# A nanobody against the UPF0302 protein EV207_102120

The surface that this nanobody covers on EV207_102120, a UPF0302 protein from Bacillales, is helical, with aromatic rings set among acidic and basic side chains. All structures and binding effects described here are computed, and none is measured.

Target sequence: MEQIISVNEKRDFLKWFLNRFHLKSRECVWLLNYCISDDHLLSLFRFVDNIHGCTRSMVISEKSVSDKAFEYHKRHVTTDDPEKAFHDIRLNQEEPIFVQVNFSSPYRTPEYVGVLEDNPFCHKTVHDRFGEEADKIILKAEEKYLRETLNKEIDKALDEGDKETFEKLTNKLKMLNILD

Starting nanobody: QVQLVESGGGLVQAGGSLRLSCAVSGRTFSDYAMGWFRQAPGKEREFVAGINLFGDKTYVADSAKGRFTISRDNAKNSVYLQMDSLKPEDTALYYCAALIGFSSSIRTGDSPYDYWGQGTQVTVSS

Predicted starting complex, target first:
Amino acid sequence: MEQIISVNEKRDFLKWFLNRFHLKSRECVWLLNYCISDDHLLSLFRFVDNIHGCTRSMVISEKSVSDKAFEYHKRHVTTDDPEKAFHDIRLNQEEPIFVQVNFSSPYRTPEYVGVLEDNPFCHKTVHDRFGEEADKIILKAEEKYLRETLNKEIDKALDEGDKETFEKLTNKLKMLNILD
Amino acid sequence: QVQLVESGGGLVQAGGSLRLSCAVSGRTFSDYAMGWFRQAPGKEREFVAGINLFGDKTYVADSAKGRFTISRDNAKNSVYLQMDSLKPEDTALYYCAALIGFSSSIRTGDSPYDYWGQGTQVTVSS
């Protein structure tokens, strides 16, 4: 299915990104500006929230996040060198490049969400991933609450000298740790 | 169309100086790493000096080290080769060359360079 995201929307996003954030590598800034200036190169970019399974992909991270600053992958070759990526891109302009851009709060950024596409090599959509992240937060909060509650009841059993309850609750906590 | 035009060559006595210029037209000058090469009669073309597209990294061949300086002026779309303490061995046809993009090191081989000028003759008399 053809995506409806225009080259100008992609250009506007990348210009916004470069103006809003600082990259670790000036070579990456140069590479993005080079692609911004060329409608055909920019038409190859498909922005995704993950590059899992993509045969041709690029990861670009702004300075303040812990992700890799830059990575380019094509088939069996992976490089963190923007120069090698630039030369491959210049010589190979027939295949899409799936681009993951890492910065703070990407799912709360309308400029990014507006250009973001589903990864065609992944079962889950961007919408499904939003739900998964919320579920993970809920599960962690539930586990934290359960551990806190068990520890309080263990302390109470110790204070009251209730050896049977103490052993029952400590075994339950052990099972929770094993299942982790 | 990228065009490179060298100027500033000529005849000079040994120990003298020349400043070569290379004007670049047809595309954004700041996209190019630049190099100077030379070819004396009967010899292969050899690297003289190079400068990256950012302008903060240069490399000068051992034969010219300490005597030649490469620089660039993005406002004038030009690269320069200041040649001091010239020797008869510096007599050659000097070429300006452009390489699109960046590199971690200055390219000293001629095959990576995308565009070449016609050359300017430098003749150093003894």

Numbering runs sequentially along each chain, without an antibody scheme. At the start, the binder's Asp31 (CDR1) and Leu53 (CDR2) lie against the target's Trp30. In CDR2, Phe54 covers the target's Arg26 and Glu27, and Asp56 forms a salt bridge with Arg26. CDR3 extends over the target's Glu27, Trp30, Tyr34, Pro82, Glu83 and Arg90. Each variant is made from, and compared with, the best design so far, called the parent. Its replacements carry forward only if it becomes the new parent.

1. L53Y, in CDR2, is disfavored by the calculation. The parent's Leu53 rests against the target's Trp30, whereas the tyrosine variant cannot be placed reliably on the target. A longer, rigid ring with a polar tip may fit poorly where leucine lies, although no contacts are available to confirm this.

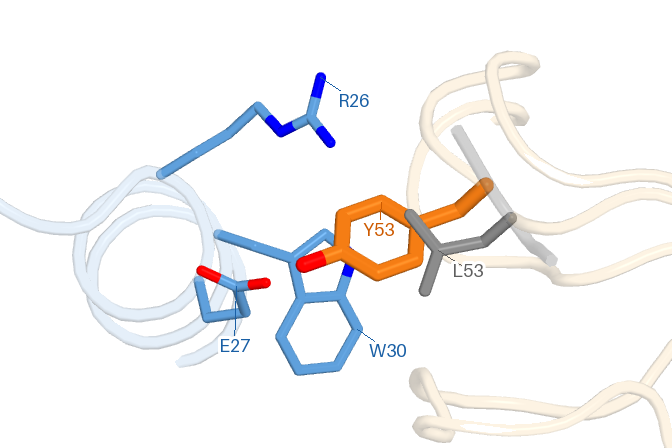
L53Y near the target's Arg26, Glu27 and Trp30, with the old side chain gray, the new one orange and target residues blue. Here and below, any dashes link polar atoms that lie close in one sampled model; the description keeps to bonds found in a majority of the models.

2. With R107V, in CDR3, predicted affinity decreases. The binder's Arg107 has no persistent contact with the target, yet the valine variant has no dependable binding geometry. The contacts do not explain this; arginine may help to support the loop's shape.

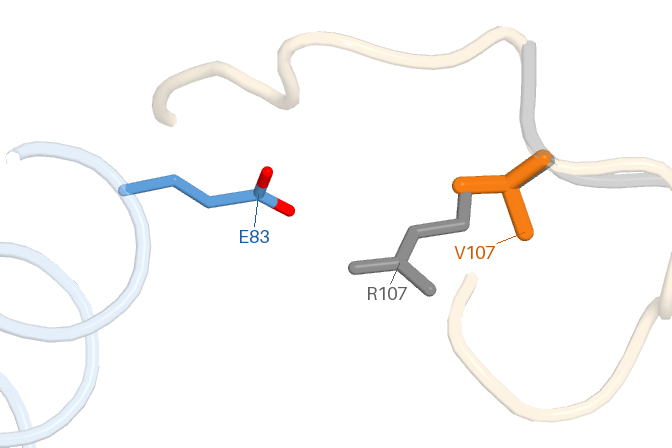
R107V, overlaid on the parent's pose, with the target's Glu83.

3. The CDR3 pair S103L/S111W is strongly favored by the calculation and becomes the parent. Ser103 had a hydrogen bond to the target's Glu83, which Leu103 only grazes. Neither serine nor tryptophan at 111 makes a consistent contact in these models, and the binder's Phe102 loses its packing on the target's Pro82. Both replacements add nonpolar surface, but the contacts leave the gain unexplained, and neither can be credited separately.

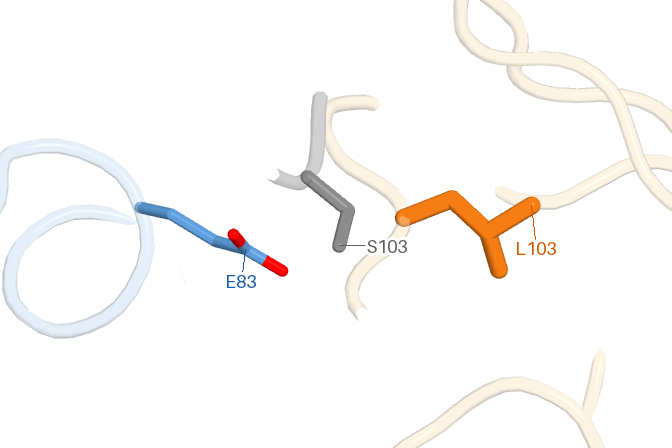
S103L beside the target's Glu83.

4. Predicted affinity decreases sharply with D31I, in CDR1. The parent's Asp31 both packs against the target's Trp30 and forms a hydrogen bond with it. Isoleucine has no side-chain oxygen to accept such a bond, a plausible reason why the variant's placement is uncertain.

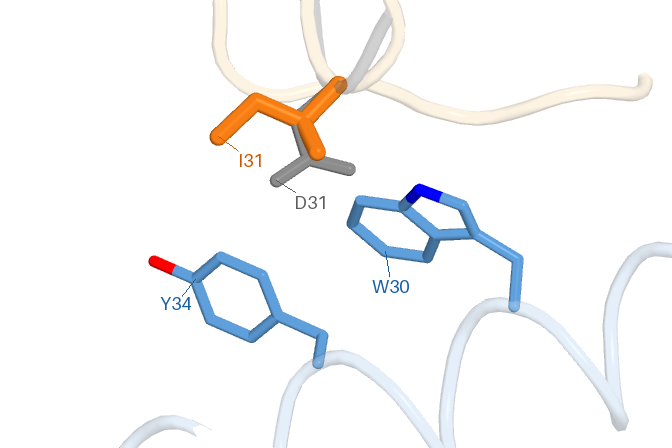
D31I, overlaid on the parent's pose, with the target's Trp30 and Tyr34.

5. The calculation strongly disfavors D56Y, in CDR2. Asp56 pairs its negative charge with the target's Arg26, while the tyrosine variant yields no trustworthy model of the complex. Aromatic rings can stack against arginine, but here a ring appears to be a poor substitute for the salt bridge.

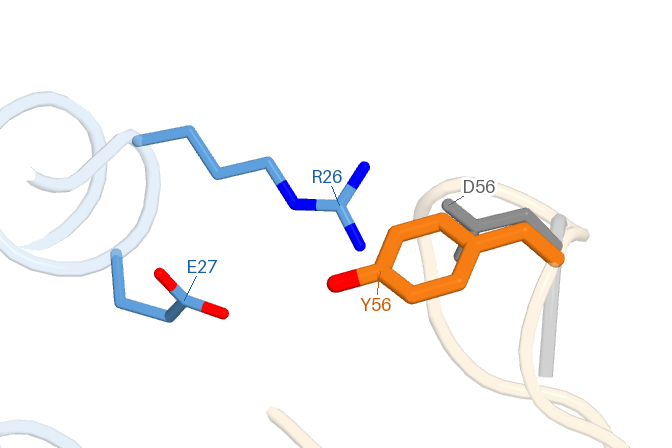
D56Y, overlaid on the parent's pose, with the target's Arg26 and Glu27.

6. F102L, in CDR3, increases predicted affinity and is carried forward. The parent's Phe102 now only brushes the target's Glu83 and His87, and leucine does the same. No new contact accounts for the gain. One inference is that the ring contributes little and that a smaller side chain is easier to accommodate.

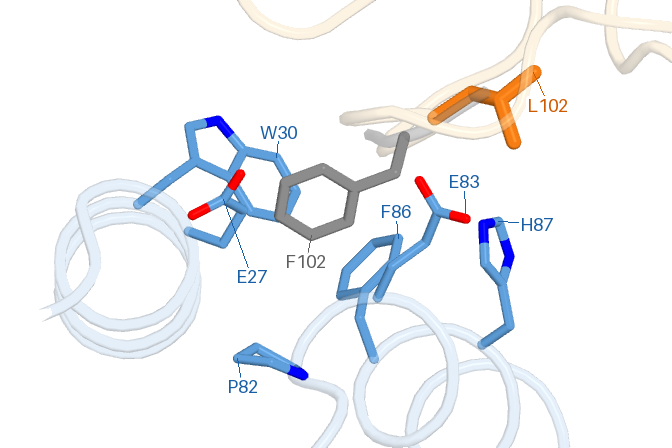
F102L among the target's Glu27, Trp30, Pro82, Glu83, Phe86 and His87.

7. For D56E/L102M, in CDR2 and CDR3, predicted affinity decreases greatly. Glu56 keeps the salt bridge with the target's Arg26, and Met102 packs against the target's Glu83 and His87, which leucine merely skims. However, the binder's Trp111, which lies against His87 in this parent, loses that contact. Methionine may displace the tryptophan, or the longer acid may shift CDR2; the pair does not separate these possibilities.

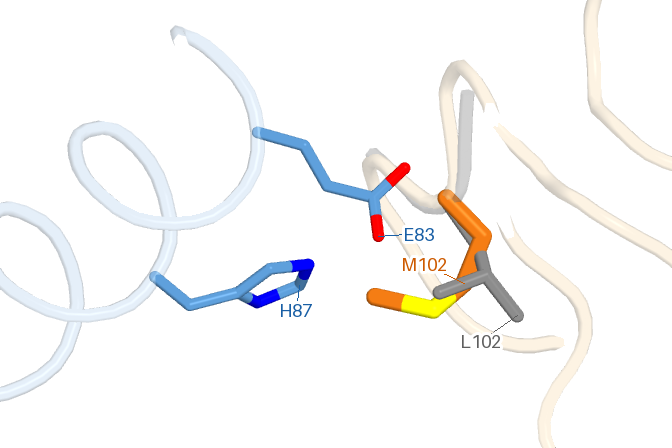
L102M beside the target's Glu83 and His87.

8. D31L, in CDR1, is heavily disfavored by the calculation. The parent's Asp31 still packs on and hydrogen-bonds to the target's Trp30, and the leucine variant has no well-defined placement. Leucine resembles aspartate in branching but is nonpolar, so this result, like that for isoleucine, suggests that the polar group matters.

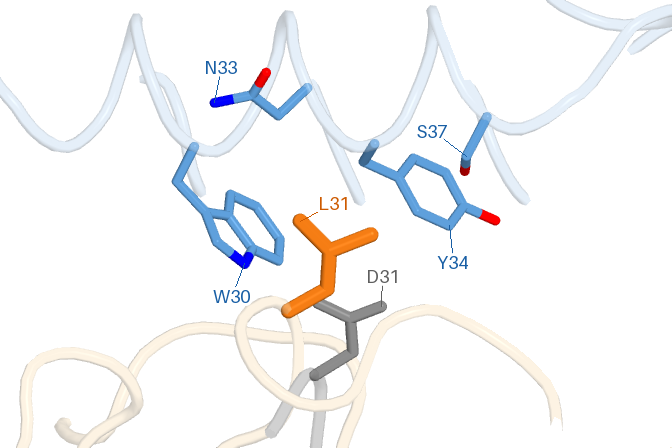
D31L near the target's Trp30, Asn33, Tyr34 and Ser37.

9. Predicted affinity increases with L102G, in CDR3, making this variant the parent. Leucine lightly touches the target's Glu83 and His87, and glycine only Glu83. The larger changes lie elsewhere: the binder's Asp31 gains packing on the target's Tyr34, Ser104 a hydrogen bond to Glu83, and Trp111 packing on Lys84, while the binder's Gly101 loses a backbone hydrogen bond to His87. Removing the side chain probably gives the loop room or flexibility to settle, consistent with the earlier step from phenylalanine to leucine.

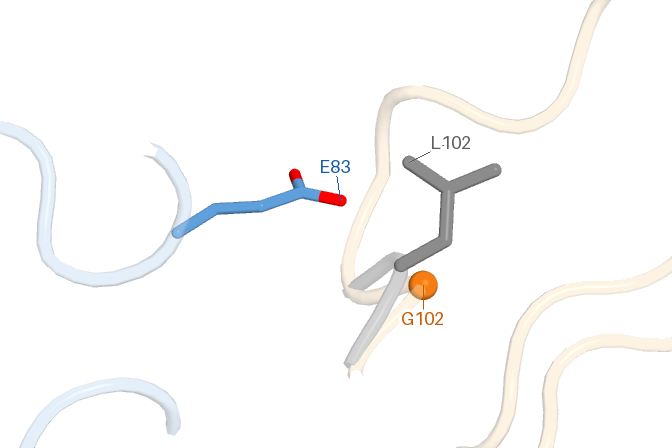
L102G beside the target's Glu83, with the earlier binder overlaid on the new pose.

10. The calculation disfavors F54L, in CDR2. Phe54 spans the target's Arg26, Glu27 and Trp30; leucine retains Arg26 and Glu27 but no longer packs on the tryptophan. The reach and flat face of the ring seem useful here, in contrast to position 102.

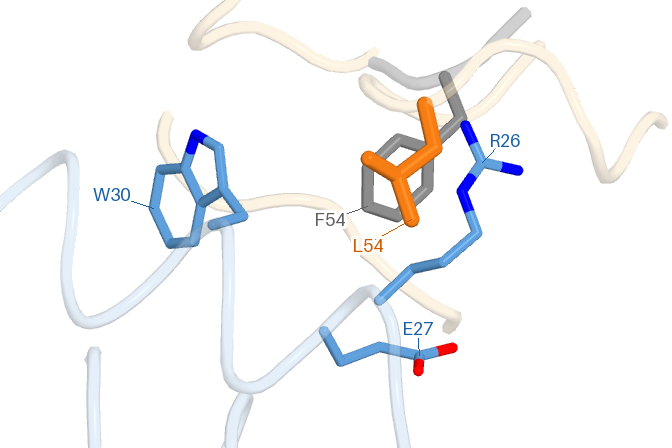
F54L against the target's Arg26, Glu27 and Trp30.

11. S105A, in CDR3, leaves predicted affinity essentially unchanged, and the parent is retained. Ser105 hydrogen-bonds to the target's Glu83 through both its backbone and its side chain, and alanine keeps only the backbone bond. The hydroxyl thus appears dispensable, perhaps because bonding to the glutamate gains little over bonding to water.

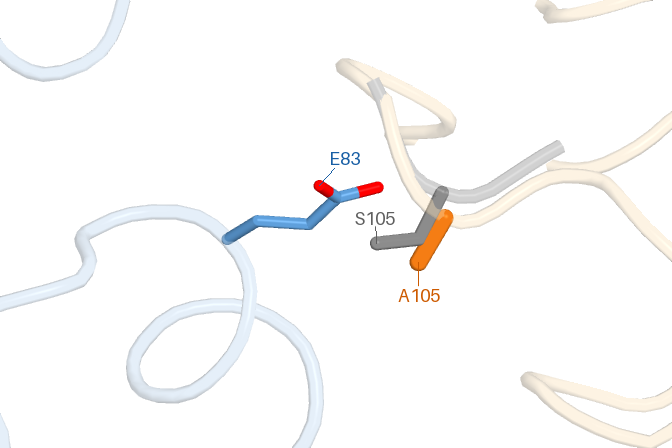
S105A beside the target's Glu83.

12. A large decrease in predicted affinity follows L99G/I100R, in CDR3. In the parent, Leu99 has marginal contact with the target's His87 and Arg90, and Ile100 packs against the target's Tyr34 and Phe86. The variant cannot be positioned with confidence. Arginine brings charge to an aromatic patch not far from Arg90, and glycine may loosen the base of the loop, so either could be responsible.

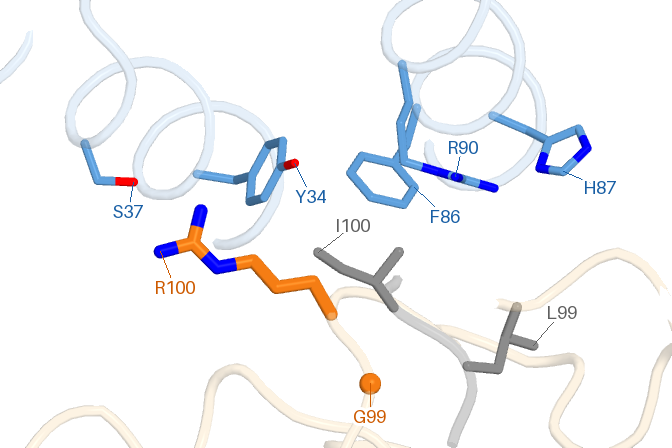
L99G/I100R near the target's Tyr34, Ser37, Phe86, His87 and Arg90.

13. D56Q/S105K, in CDR2 and CDR3, is strongly disfavored by the calculation. Neutral Gln56 gives up the salt bridge with the target's Arg26 and finds no lasting contact. Lys105 keeps the backbone bond to the target's Glu83 but loses serine's side-chain bond and forms no salt bridge. The binder's Asp31 also slips off the target's Tyr34, and Trp111 off Lys84. Since the hydroxyl at 105 seems expendable, the missing acid is a likely cause, though lysine may contribute.

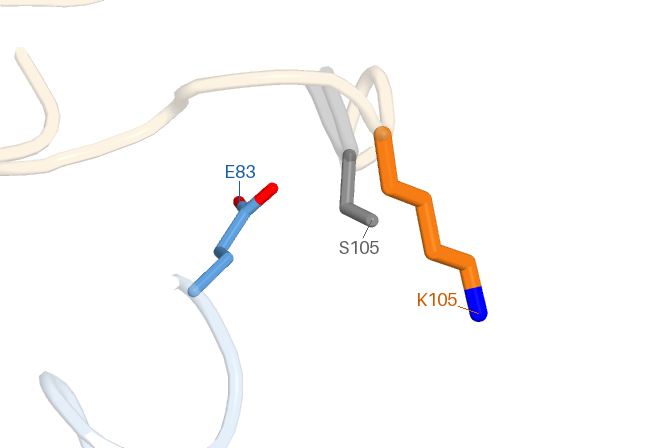
S105K beside the target's Glu83.

14. With R27Y/D56R, in CDR1 and CDR2, predicted affinity decreases steeply. The binder's Arg27 only grazes the target's Tyr34, whereas Asp56 holds the salt bridge with Arg26. No reliable arrangement emerges for the variant. Reversing the charge opposite Arg26 should turn attraction into repulsion, but the effect of Tyr27 cannot be separated from it.

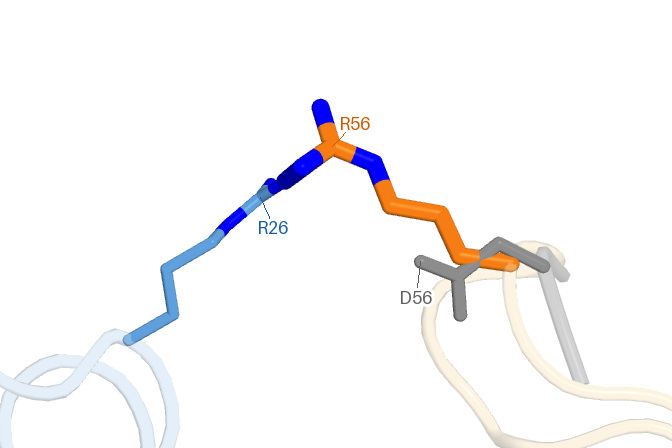
D56R near the target's Arg26.

15. The calculation weighs heavily against L103Y, in CDR3. In this parent, Leu103 packs on the target's Glu27, Trp30 and Glu83, and its backbone hydrogen-bonds to Glu83. Tyrosine keeps all of these, adding packing on the target's Pro82 and a hydrogen bond to the backbone of Glu27. The contacts alone do not explain the loss. The larger ring may be strained in this space, or its hydroxyl may be costly to bury.

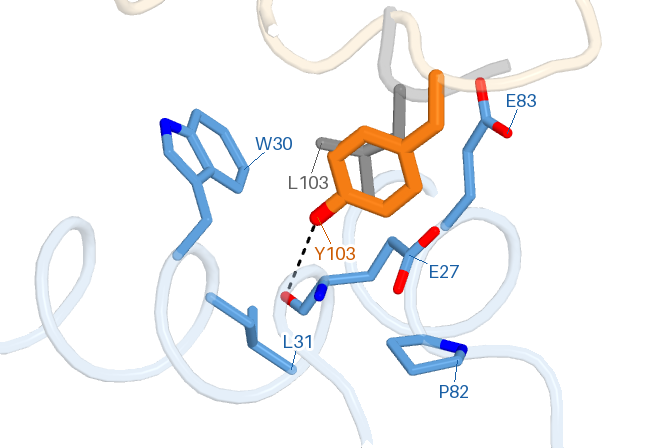
L103Y among the target's Glu27, Trp30, Leu31, Pro82 and Glu83.

16. D56A, in CDR2, greatly decreases predicted affinity. The salt bridge with the target's Arg26 dwindles to a slight touch, and the binder's Leu103 loses its packing on the target's Trp30. Because alanine adds no bulk and is the only replacement, this is the clearest indication that the aspartate itself helps to anchor the binder.

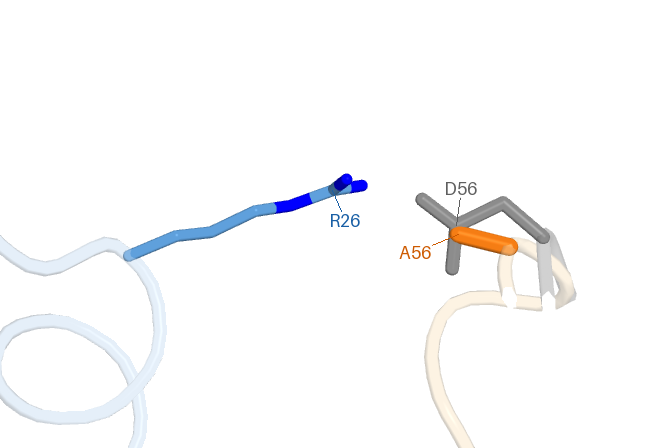
D56A beside the target's Arg26.

17. D31F, in CDR1, is disfavored by the calculation. Asp31 packs on the target's Trp30 and Tyr34 and hydrogen-bonds to Trp30. Phenylalanine loses that bond but extends the packing to the target's Asn33 and Ser37, while the binder's Ser30 gains a backbone hydrogen bond to Trp30. Farther away, the binder's Trp111 leaves the target's Lys84. Broader coverage apparently does not make up for the aspartate, in keeping with the other nonpolar replacements here.

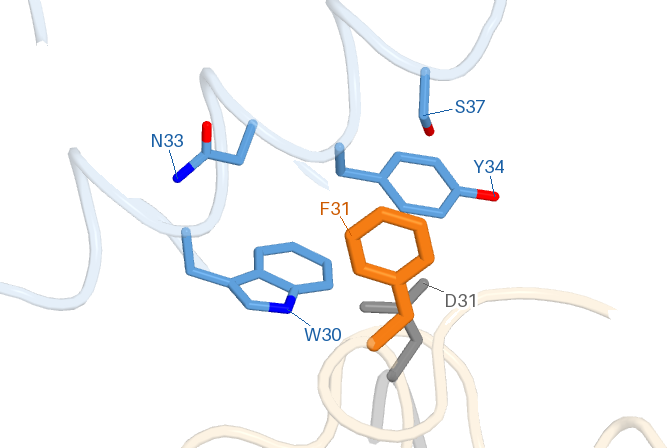
D31F against the target's Trp30, Asn33, Tyr34 and Ser37.

The best design overall is variant 9, which differs from the start by F102G/S103L/S111W. Its predicted affinity is much higher, and its interface is modelled with confidence.

Final nanobody: QVQLVESGGGLVQAGGSLRLSCAVSGRTFSDYAMGWFRQAPGKEREFVAGINLFGDKTYVADSAKGRFTISRDNAKNSVYLQMDSLKPEDTALYYCAALIGGLSSIRTGDWPYDYWGQGTQVTVSS

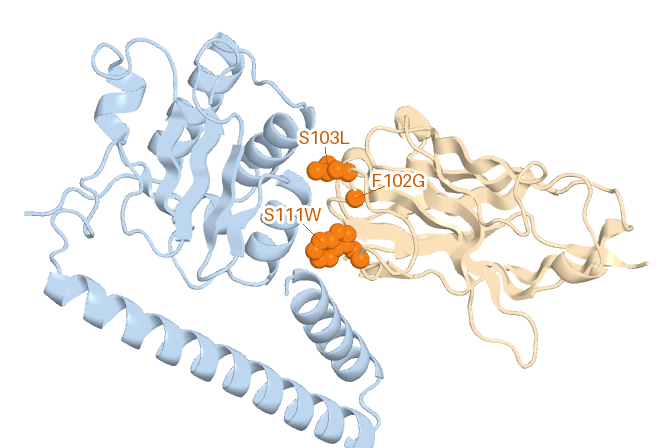
The final complex, with the target pale blue, the binder pale orange and side chains that differ from the start as orange spheres.

On this target, the predictions favor nonpolar packing around Trp30 together with precisely placed acids. The binder's Leu53, Phe54 and Leu103 surround that tryptophan, Asp31 hydrogen-bonds to it, and Asp56 pairs with the target's Arg26. Aspartate is preferred to every alternative tried at 31 and 56, although glutamate, glutamine and arginine at 56 appear only in paired replacements.

In CDR3, the favored design has glycine at 102 and backbone hydrogen bonds from positions 103 to 105 to the target's Glu83; serine or alanine serves at 105. Nonpolar Ile100 covers the target's Tyr34 and Phe86. The broad ring of Trp111 meets the target's Lys84, His87, Met175, Ile178 and Leu179, while the binder's Pro112 lies on Lys174 and Met175, and its Asp114 pairs with Arg90. The separate contributions of Ile100, Trp111, Pro112 and Asp114 are untested.

The predictions argue against tyrosine at 53 or 103, shrinking Phe54 to leucine, bulk at 102, nonpolar residues at 31, removing the charge at 56, and exchanging Arg107 for valine. Added contacts help only if the side chain suits the space and the rest of the interface holds.